Client: What chemical problem does this site pose?

Consultant: The target, a GIY-YIG domain-containing protein from an unclassified Brussowvirus, presents many lysines and arginines alongside aromatic and aliphatic side chains. A binder has to cover greasy surface while accommodating the charges around it. All structures and binding outcomes here are computed predictions, not assay results.

Client: The target sequence is MNLKIYSITNKINNKKYIGVTKDLDTRKRKHFWELKNNRHSNEKLQRDCNVFGASALEVEILEELKYATKKEGFKKEVFYIGKYNSCDDGYNMSY

The starting template, a 67-residue minibinder, is MKTFRELMFLAKFGDEEQEEEAIEQLRAIVRRARENGSPAYERLKNAYYDVLEVILDDEEARRVLSD

Folding the sequences together gives this model.
């Protein structure tokens, strides 16, 4: 499958959310619809969107994986979460 | 009994049997959270759906997510 590892970066404080998806355009639209309507389940990201405005948030592709397995995609997500420390210093949530 | 966190790990990194079992147990947890009006429901549902979006083809994901 073709996967994209992406970030949502707050340009003001440089905090990041890291994700993986098969369809970044659709996932991005869902993120921003939820953020703009105060319905995003990520409490940290929703709070900062409300404070700094949605225009402060930028979506970037970190890596594209062609013909990847799901495990390869999730391993890359974990790698970038570690690289940017996005659980502790960003928007990634622990369950 | 496995936690939501442990089931998410098995869904992502487990073998085919572990993945299948974890997905079914995750679905049950999310459904119960909805039925009980849990404040965690939206967070658990979205975490589960993000994994399903990667794992399942579009038709399977649409069918599972509509339940």
């Amino acid at each position: 499958m073709n996967l994209k590892i992406y970030s949502i970066t707050n340009k003001i404080n440089n905090k990041k959310y890291i994700g993986v998806t098969k369809d970044l355009d659709t996932r991005k639209r869902k993120h921003f619809w939820e953020l703009k309507n105060n319905r995003h389940s990520n409490e940290k990201l929703q709070r900062d969107c409300n404070v700094f405005g949605a225009s402060a948030l930028e979506v970037e592709i970190l890596e594209e994986l062609k013909y990847a397995t799901k495990k390869e995609g999730f391993k890359k997500e974990v790698f970038y979460i570690g690289k940017y420390n996005s659980c502790d210093d960003g928007y990634n949530m622990s369950y | 009994m496995k936690t939501f966190r442990e089931l998410m790990f098995l869904a992502k990194f487990g073998d085919e049997e572990q993945e299948e079992e974890a997905i079914e147990q995750l679905r049950a947890i999310v459904r119960r959270a909805r039925e009980n009006g849990s404040p965690a429901y939206e967070r658990l549902k979205n975490a589960y759906y993000d994994v399903l979006e990667v794992i399942l083809d579009d038709e399977e994901a649409r069918r599972v997510l509509s339940d």

Replacements are always in the binder. Does Y49H gain or lose affinity against the template? Tyr49, in helix 3, has no lasting target contact.

Consultant: Neither, by prediction. His49 makes no lasting contact either, which may explain the tolerance, although backbone hydrogen bonds from binder Ala11 and Lys12 to target Lys70 disappear. The template stays.

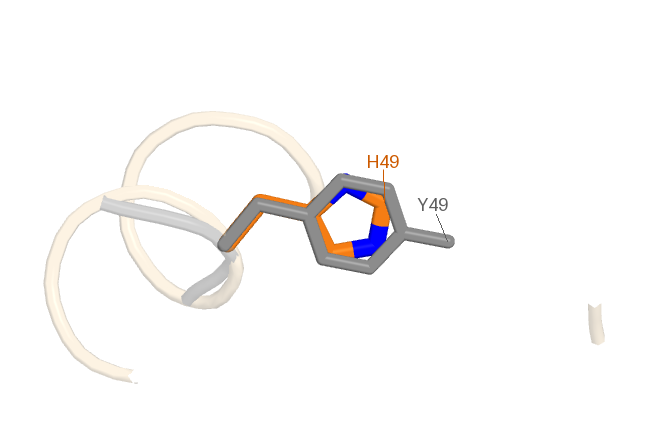
Y49H, with no target residue near enough to draw; close-ups show old side chains gray, new ones orange and target residues blue. Only one of the repeated predictions is pictured each time, with dashes for its possible hydrogen bonds; the text goes by what most predictions agree on, which may be fewer bonds.

Client: A11H+E19L: gain, loss or wash? Ala11 in helix 1 hydrogen-bonds through its backbone to target Lys70, and Glu19 in helix 2 lies against that lysine in a salt bridge.

Consultant: A large predicted loss, with no reliable bound arrangement. Leucine cannot pair with a charge, and histidine may crowd the backbone contact, but their effects cannot be separated.

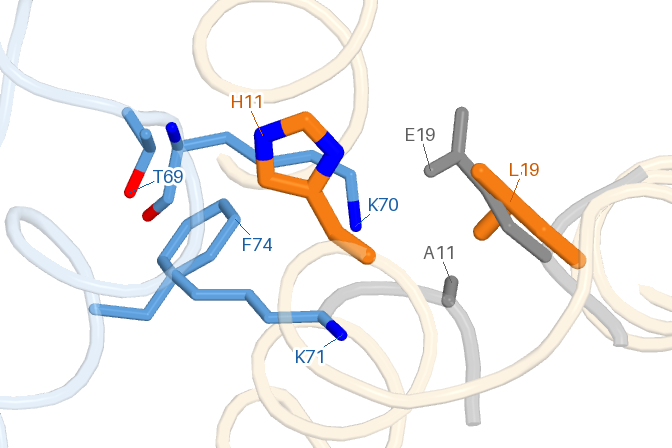
A11H+E19L overlaid on the template's pose, near target Lys70, Lys71 and Phe74.

Client: Would A47N tighten or loosen the grip? Ala47 in helix 3 rests against target Tyr95.

Consultant: Loosen it, in the model. Asn47 only grazes Tyr95, and the same two backbone bonds to Lys70 go. A small nonpolar group probably suits that ring better than an amide does.

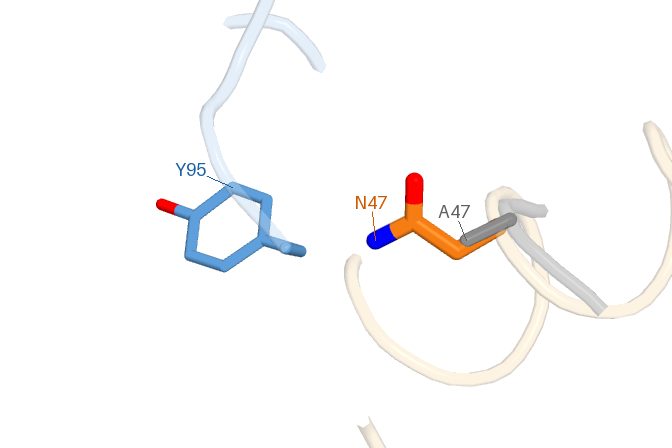
A47N beside target Tyr95.

Client: What is the expected outcome of F13K? Phe13 in helix 1 lies against target Phe74 and Lys75.

Consultant: Binding is likely much impaired, and no convincing complex emerges. The replacement presumably gives up aromatic packing while bringing a positive charge among the target's lysines.

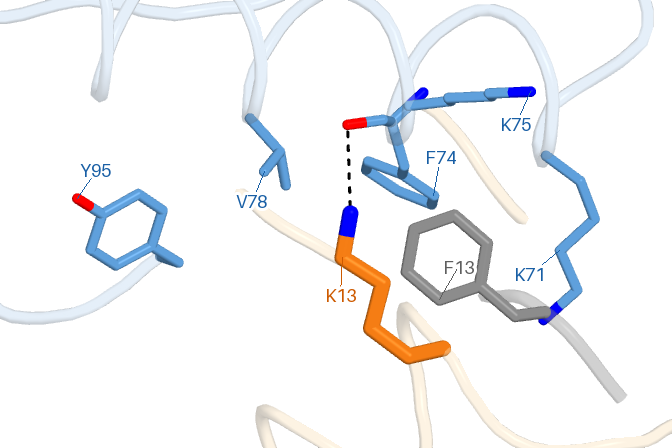
F13K near target Lys71, Phe74 and Lys75.

Client: Does F13K+E19D improve or worsen binding? It combines that replacement with a shorter acid in place of Glu19, the partner of target Lys70.

Consultant: It is predicted to worsen it greatly, again without a dependable pose. F13K does that unaided, so this trial says little about Asp19.

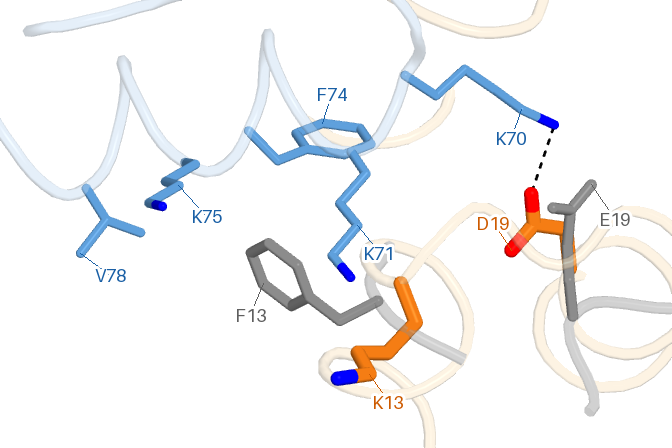
F13K+E19D near target Lys70, Phe74 and Lys75.

Client: How does D50S+I55E look? In helix 3, Asp50 forms a salt bridge with target Arg27, and Ile55 leans on target Lys70.

Consultant: Very poor: computed binding deteriorates sharply and the binder's placement is uncertain. Serine gives up a charge pair and glutamate a hydrophobic surface; either could be responsible.

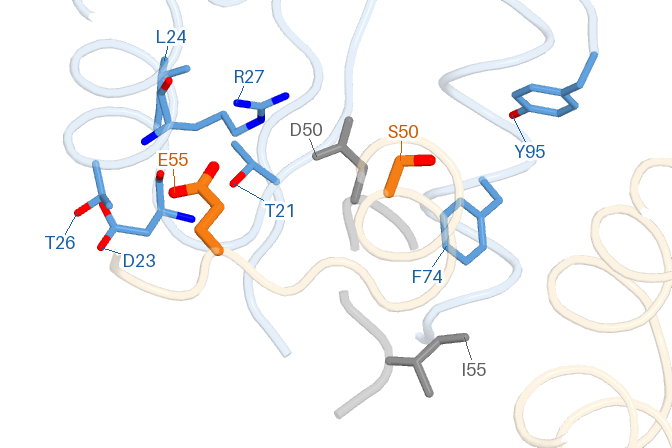
D50S+I55E overlaid on the template's pose, near target Thr21, Arg27 and Phe74.

Client: Does F4V lose or gain affinity? Phe4 in helix 1 sits against target Tyr95.

Consultant: It gains predicted affinity and becomes the template. Val4 has no persistent target contact, but binder Tyr49 now meets target Arg27, and Asp50 hydrogen-bonds to target Tyr17. Backbone bonds from Lys12 to Lys70 and Glu53 to Lys22 go, as does Glu19's packing on Lys70. Removing the bulky ring may let helix 3 settle differently.

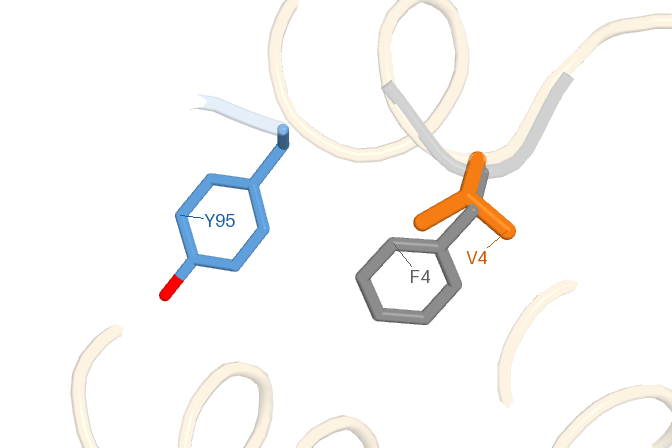
F4V beside target Tyr95.

Client: Is K12Q+I55W a gain, a loss or a wash? Lys12 touches target Phe74, and Ile55 touches target Lys70.

Consultant: A heavy loss against the F4V template, as modelled, with no trustworthy pose. Tryptophan may be too large, or glutamine may cover Phe74 less well than lysine's long carbon chain.

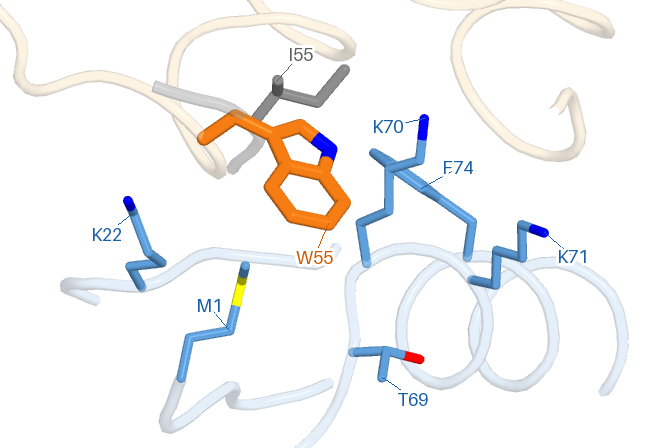
I55W overlaid on the template's pose, near target Lys22, Lys70 and Phe74.

Client: Would V54F tighten or loosen the hold? Val54 in helix 3 nestles among target Leu3, Val20 and Phe74, its backbone bonded to Lys22.

Consultant: The prediction is a far looser hold, with no well-defined complex. Phenylalanine is hydrophobic too, so size and shape are the likely trouble: this recess seems too small for a ring.

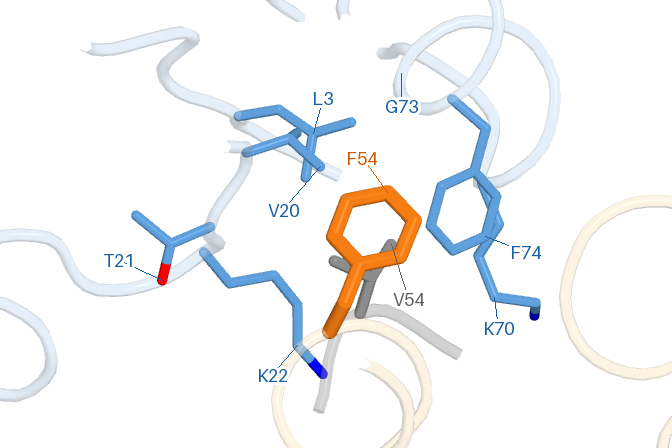
V54F among target Leu3, Val20 and Phe74.

Client: What should I expect from F13Q+G14E? Phe13 now contacts target Lys71, Phe74 and Lys75, while Gly14, in the following loop, makes a backbone bond to Lys70.

Consultant: Likely far weaker binding; the model finds no secure placement. Losing the ring would fit the F13K result, but glutamate could also strain a turn that suits glycine.

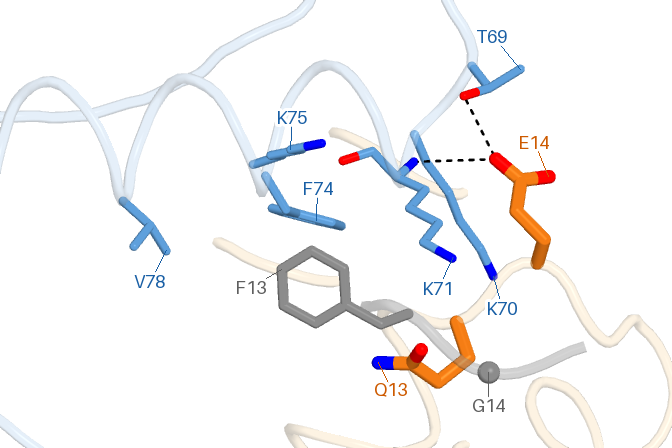
F13Q+G14E near target Lys70, Lys71, Phe74 and Lys75.

Client: Does E19D alone improve or worsen binding? Glu19 still holds its salt bridge to target Lys70.

Consultant: Neither; the prediction looks neutral, and the template stays. Asp19 keeps the bridge and packs against Lys70, while binder Lys12 regains its backbone bond there. The flexible lysine can apparently reach either acid.

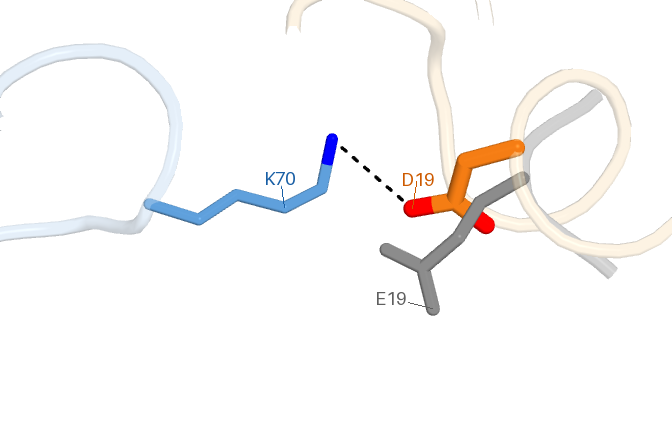
E19D beside target Lys70.

Client: How does L56N look? Leu56 in helix 3 bonds to target Lys22 through its backbone.

Consultant: Poor, with a steep drop in predicted binding. Asn56 hydrogen-bonds to Lys22, and binder Lys12, Glu19 and Val54 add contacts with Lys70. However, the Gly14 bond to Lys70 goes, along with packing of Tyr49 on Arg27 and Val51 on Phe74. Leucine may help position the helix, though these exchanges don't clearly explain so large a drop.

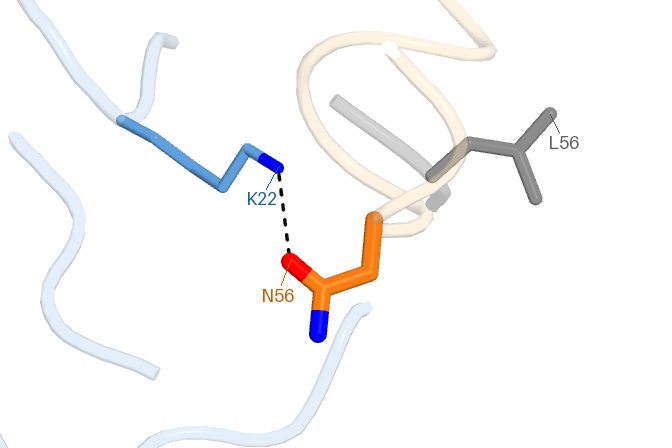
L56N beside target Lys22.

Client: Does A11F+L56I gain or lose affinity? Ala11 and Leu56 make backbone bonds to target Lys70 and Lys22, respectively.

Consultant: It loses a great deal of predicted affinity, although both bonds survive. Binder Lys12 bonds to Lys70 and Gly14 switches to Lys71, while Glu53 and Val54 lose their bonds to Lys22. Added bulk or altered branching may shift the binder, but neither replacement is isolated.

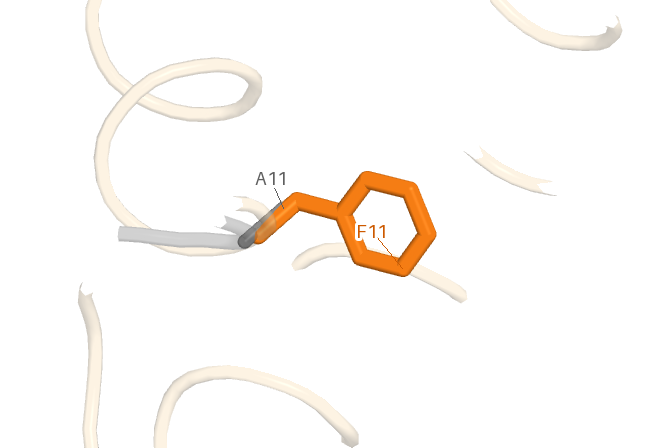
A11F, with no target residue near enough to draw.

Client: E24R: gain, loss or wash? Glu24 in helix 2 has no regular contact with the target.

Consultant: A predicted wash, so the template stays. Arg24 also stays clear, though binder Arg43 now touches target Tyr95. The charge reversal is probably too remote to matter.

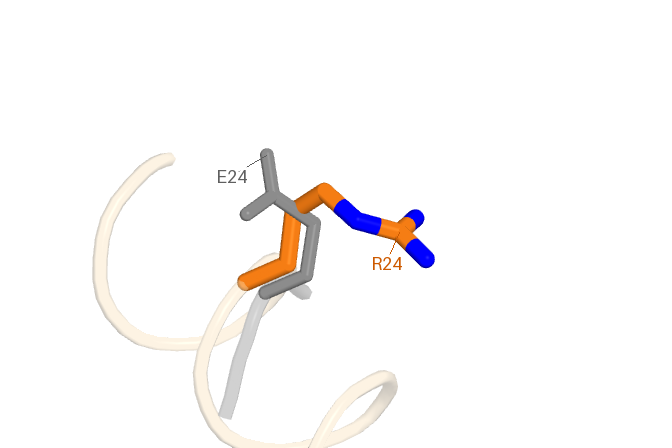
E24R, with no target residue in drawing range.

Client: Would K12D+L56Q tighten or loosen the grip? Lys12 rests on target Phe74, and Leu56 has its backbone bond to target Lys22.

Consultant: Loosen it severely, the model suggests, leaving no credible pose. Aspartate offers little carbon to cover Phe74, and glutamine echoes the polar L56N; either or both may contribute.

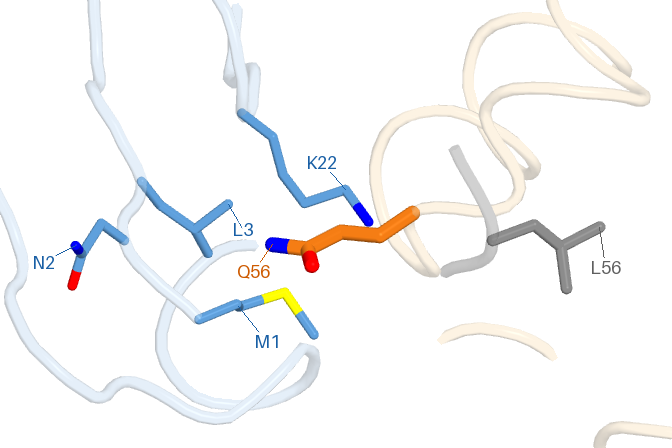
L56Q overlaid on the template's pose, near target Met1, Leu3 and Lys22.

Client: What is the outlook for V54T? Val54 occupies the recess formed by target Leu3, Val20 and Phe74, and bonds to Lys22.

Consultant: Binding is likely to be badly impaired. Thr54 still touches Val20 and Phe74 and hydrogen-bonds to Val20's backbone, but loses Leu3 and Lys22. Binder Gly14 also loses Lys70, and Val51 loses Phe74. Threonine is about valine's size, so its hydroxyl is the probable cost. Together with V54F, this suggests a site that needs both compactness and nonpolar character.

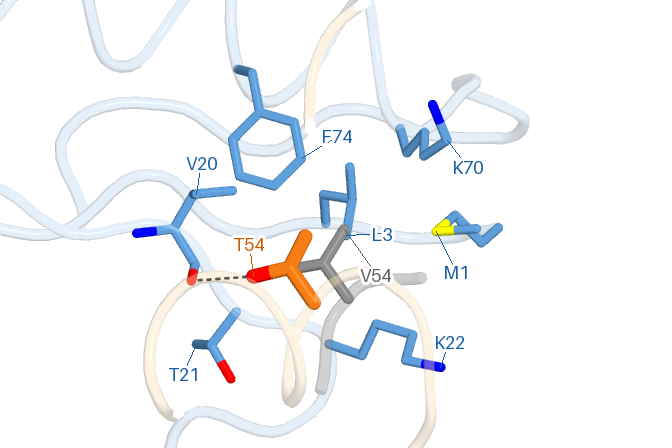
V54T among target Leu3, Val20, Lys22 and Phe74.

Client: Does N46K+D57A improve or worsen binding? Asn46 in helix 3 touches and hydrogen-bonds to target Ser41; Asp57, in a loop, just brushes target Lys22.

Consultant: Modelled binding worsens greatly, with no clear docking position. Adding a lysine and removing an acid both make the binder more positive, which plausibly suits this basic surface badly.

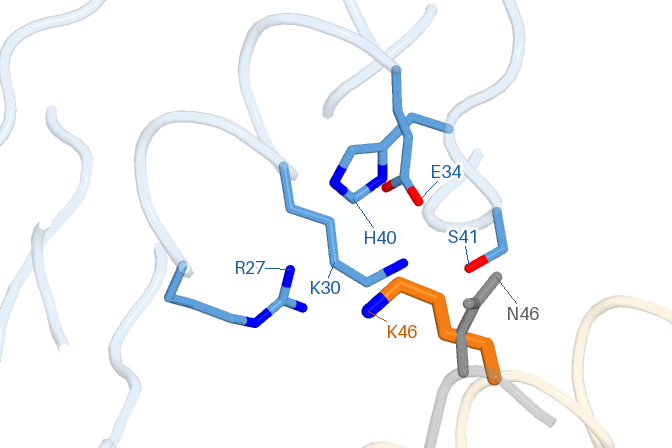
N46K overlaid on the template's pose, near target Arg27, Lys30, Glu34 and Ser41.

Client: How does F9E+L44Q look? Neither Phe9 in helix 1 nor Leu44 in helix 3 keeps a target contact.

Consultant: Promising: predicted binding improves, and this becomes the template. Neither new residue holds a target contact. Binder Arg43 now meets target Ser41, and Asn46 trades its Ser41 bond for bonds to Lys30 and the Arg39 backbone. Ile55 leaves Lys70, and Leu56 loses its Lys22 bond. Added negative charge or altered helix packing could be responsible, but neither replacement can be credited separately.

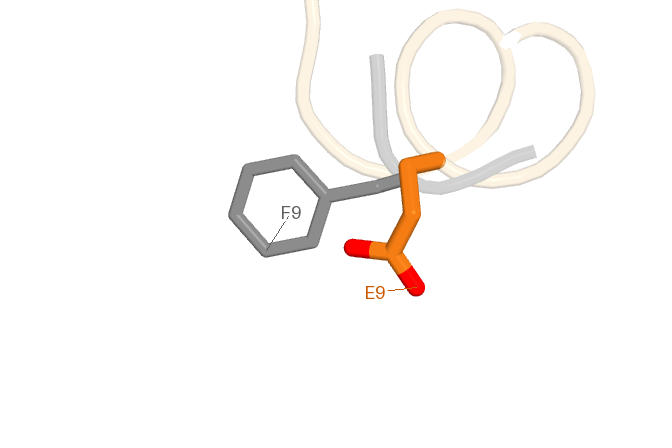
F9E, with no target residue near enough to draw.

Client: Which design is best overall?

Consultant: F4V+F9E+L44Q, which is predicted to bind far better than the start, with a confidently modelled interface. Its sequence is MKTVRELMELAKFGDEEQEEEAIEQLRAIVRRARENGSPAYERQKNAYYDVLEVILDDEEARRVLSD

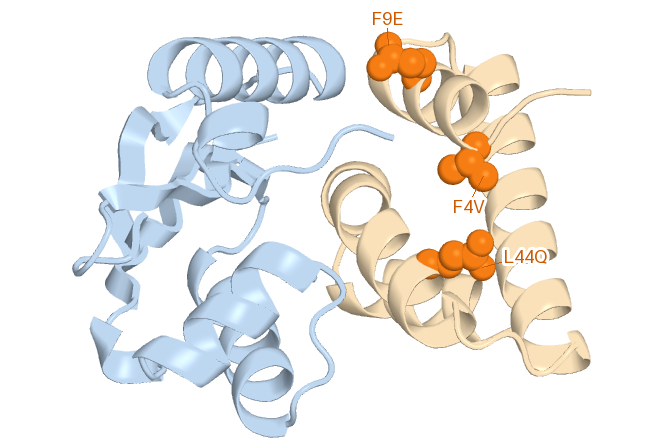
The final complex, with the target pale blue, the binder pale orange and side chains differing from the start as orange spheres.

Client: So what does this target want from a binder?

Consultant: The predictions favor a hydrophobic center around target Phe74: a compact, nonpolar valine at binder position 54, phenylalanine at 13, and support from Val51 and Lys12. They also favor keeping Ala47 and Leu56.

Around that center, the best model pairs binder Asp50 with target Arg27 and Tyr17, Glu53 with Thr21 and Lys22, and Asn46 with Lys30 and Arg39, though none of these binder residues is varied alone. Either acid at position 19 serves target Lys70, which also bonds to the backbone of binder Ala11 and Gly14.

Avoid a ring or hydroxyl at 54, lysine at 13, and asparagine at 47 or 56. The predicted gains come from replacing large hydrophobic residues at the interface's edge or away from it, with the center left intact.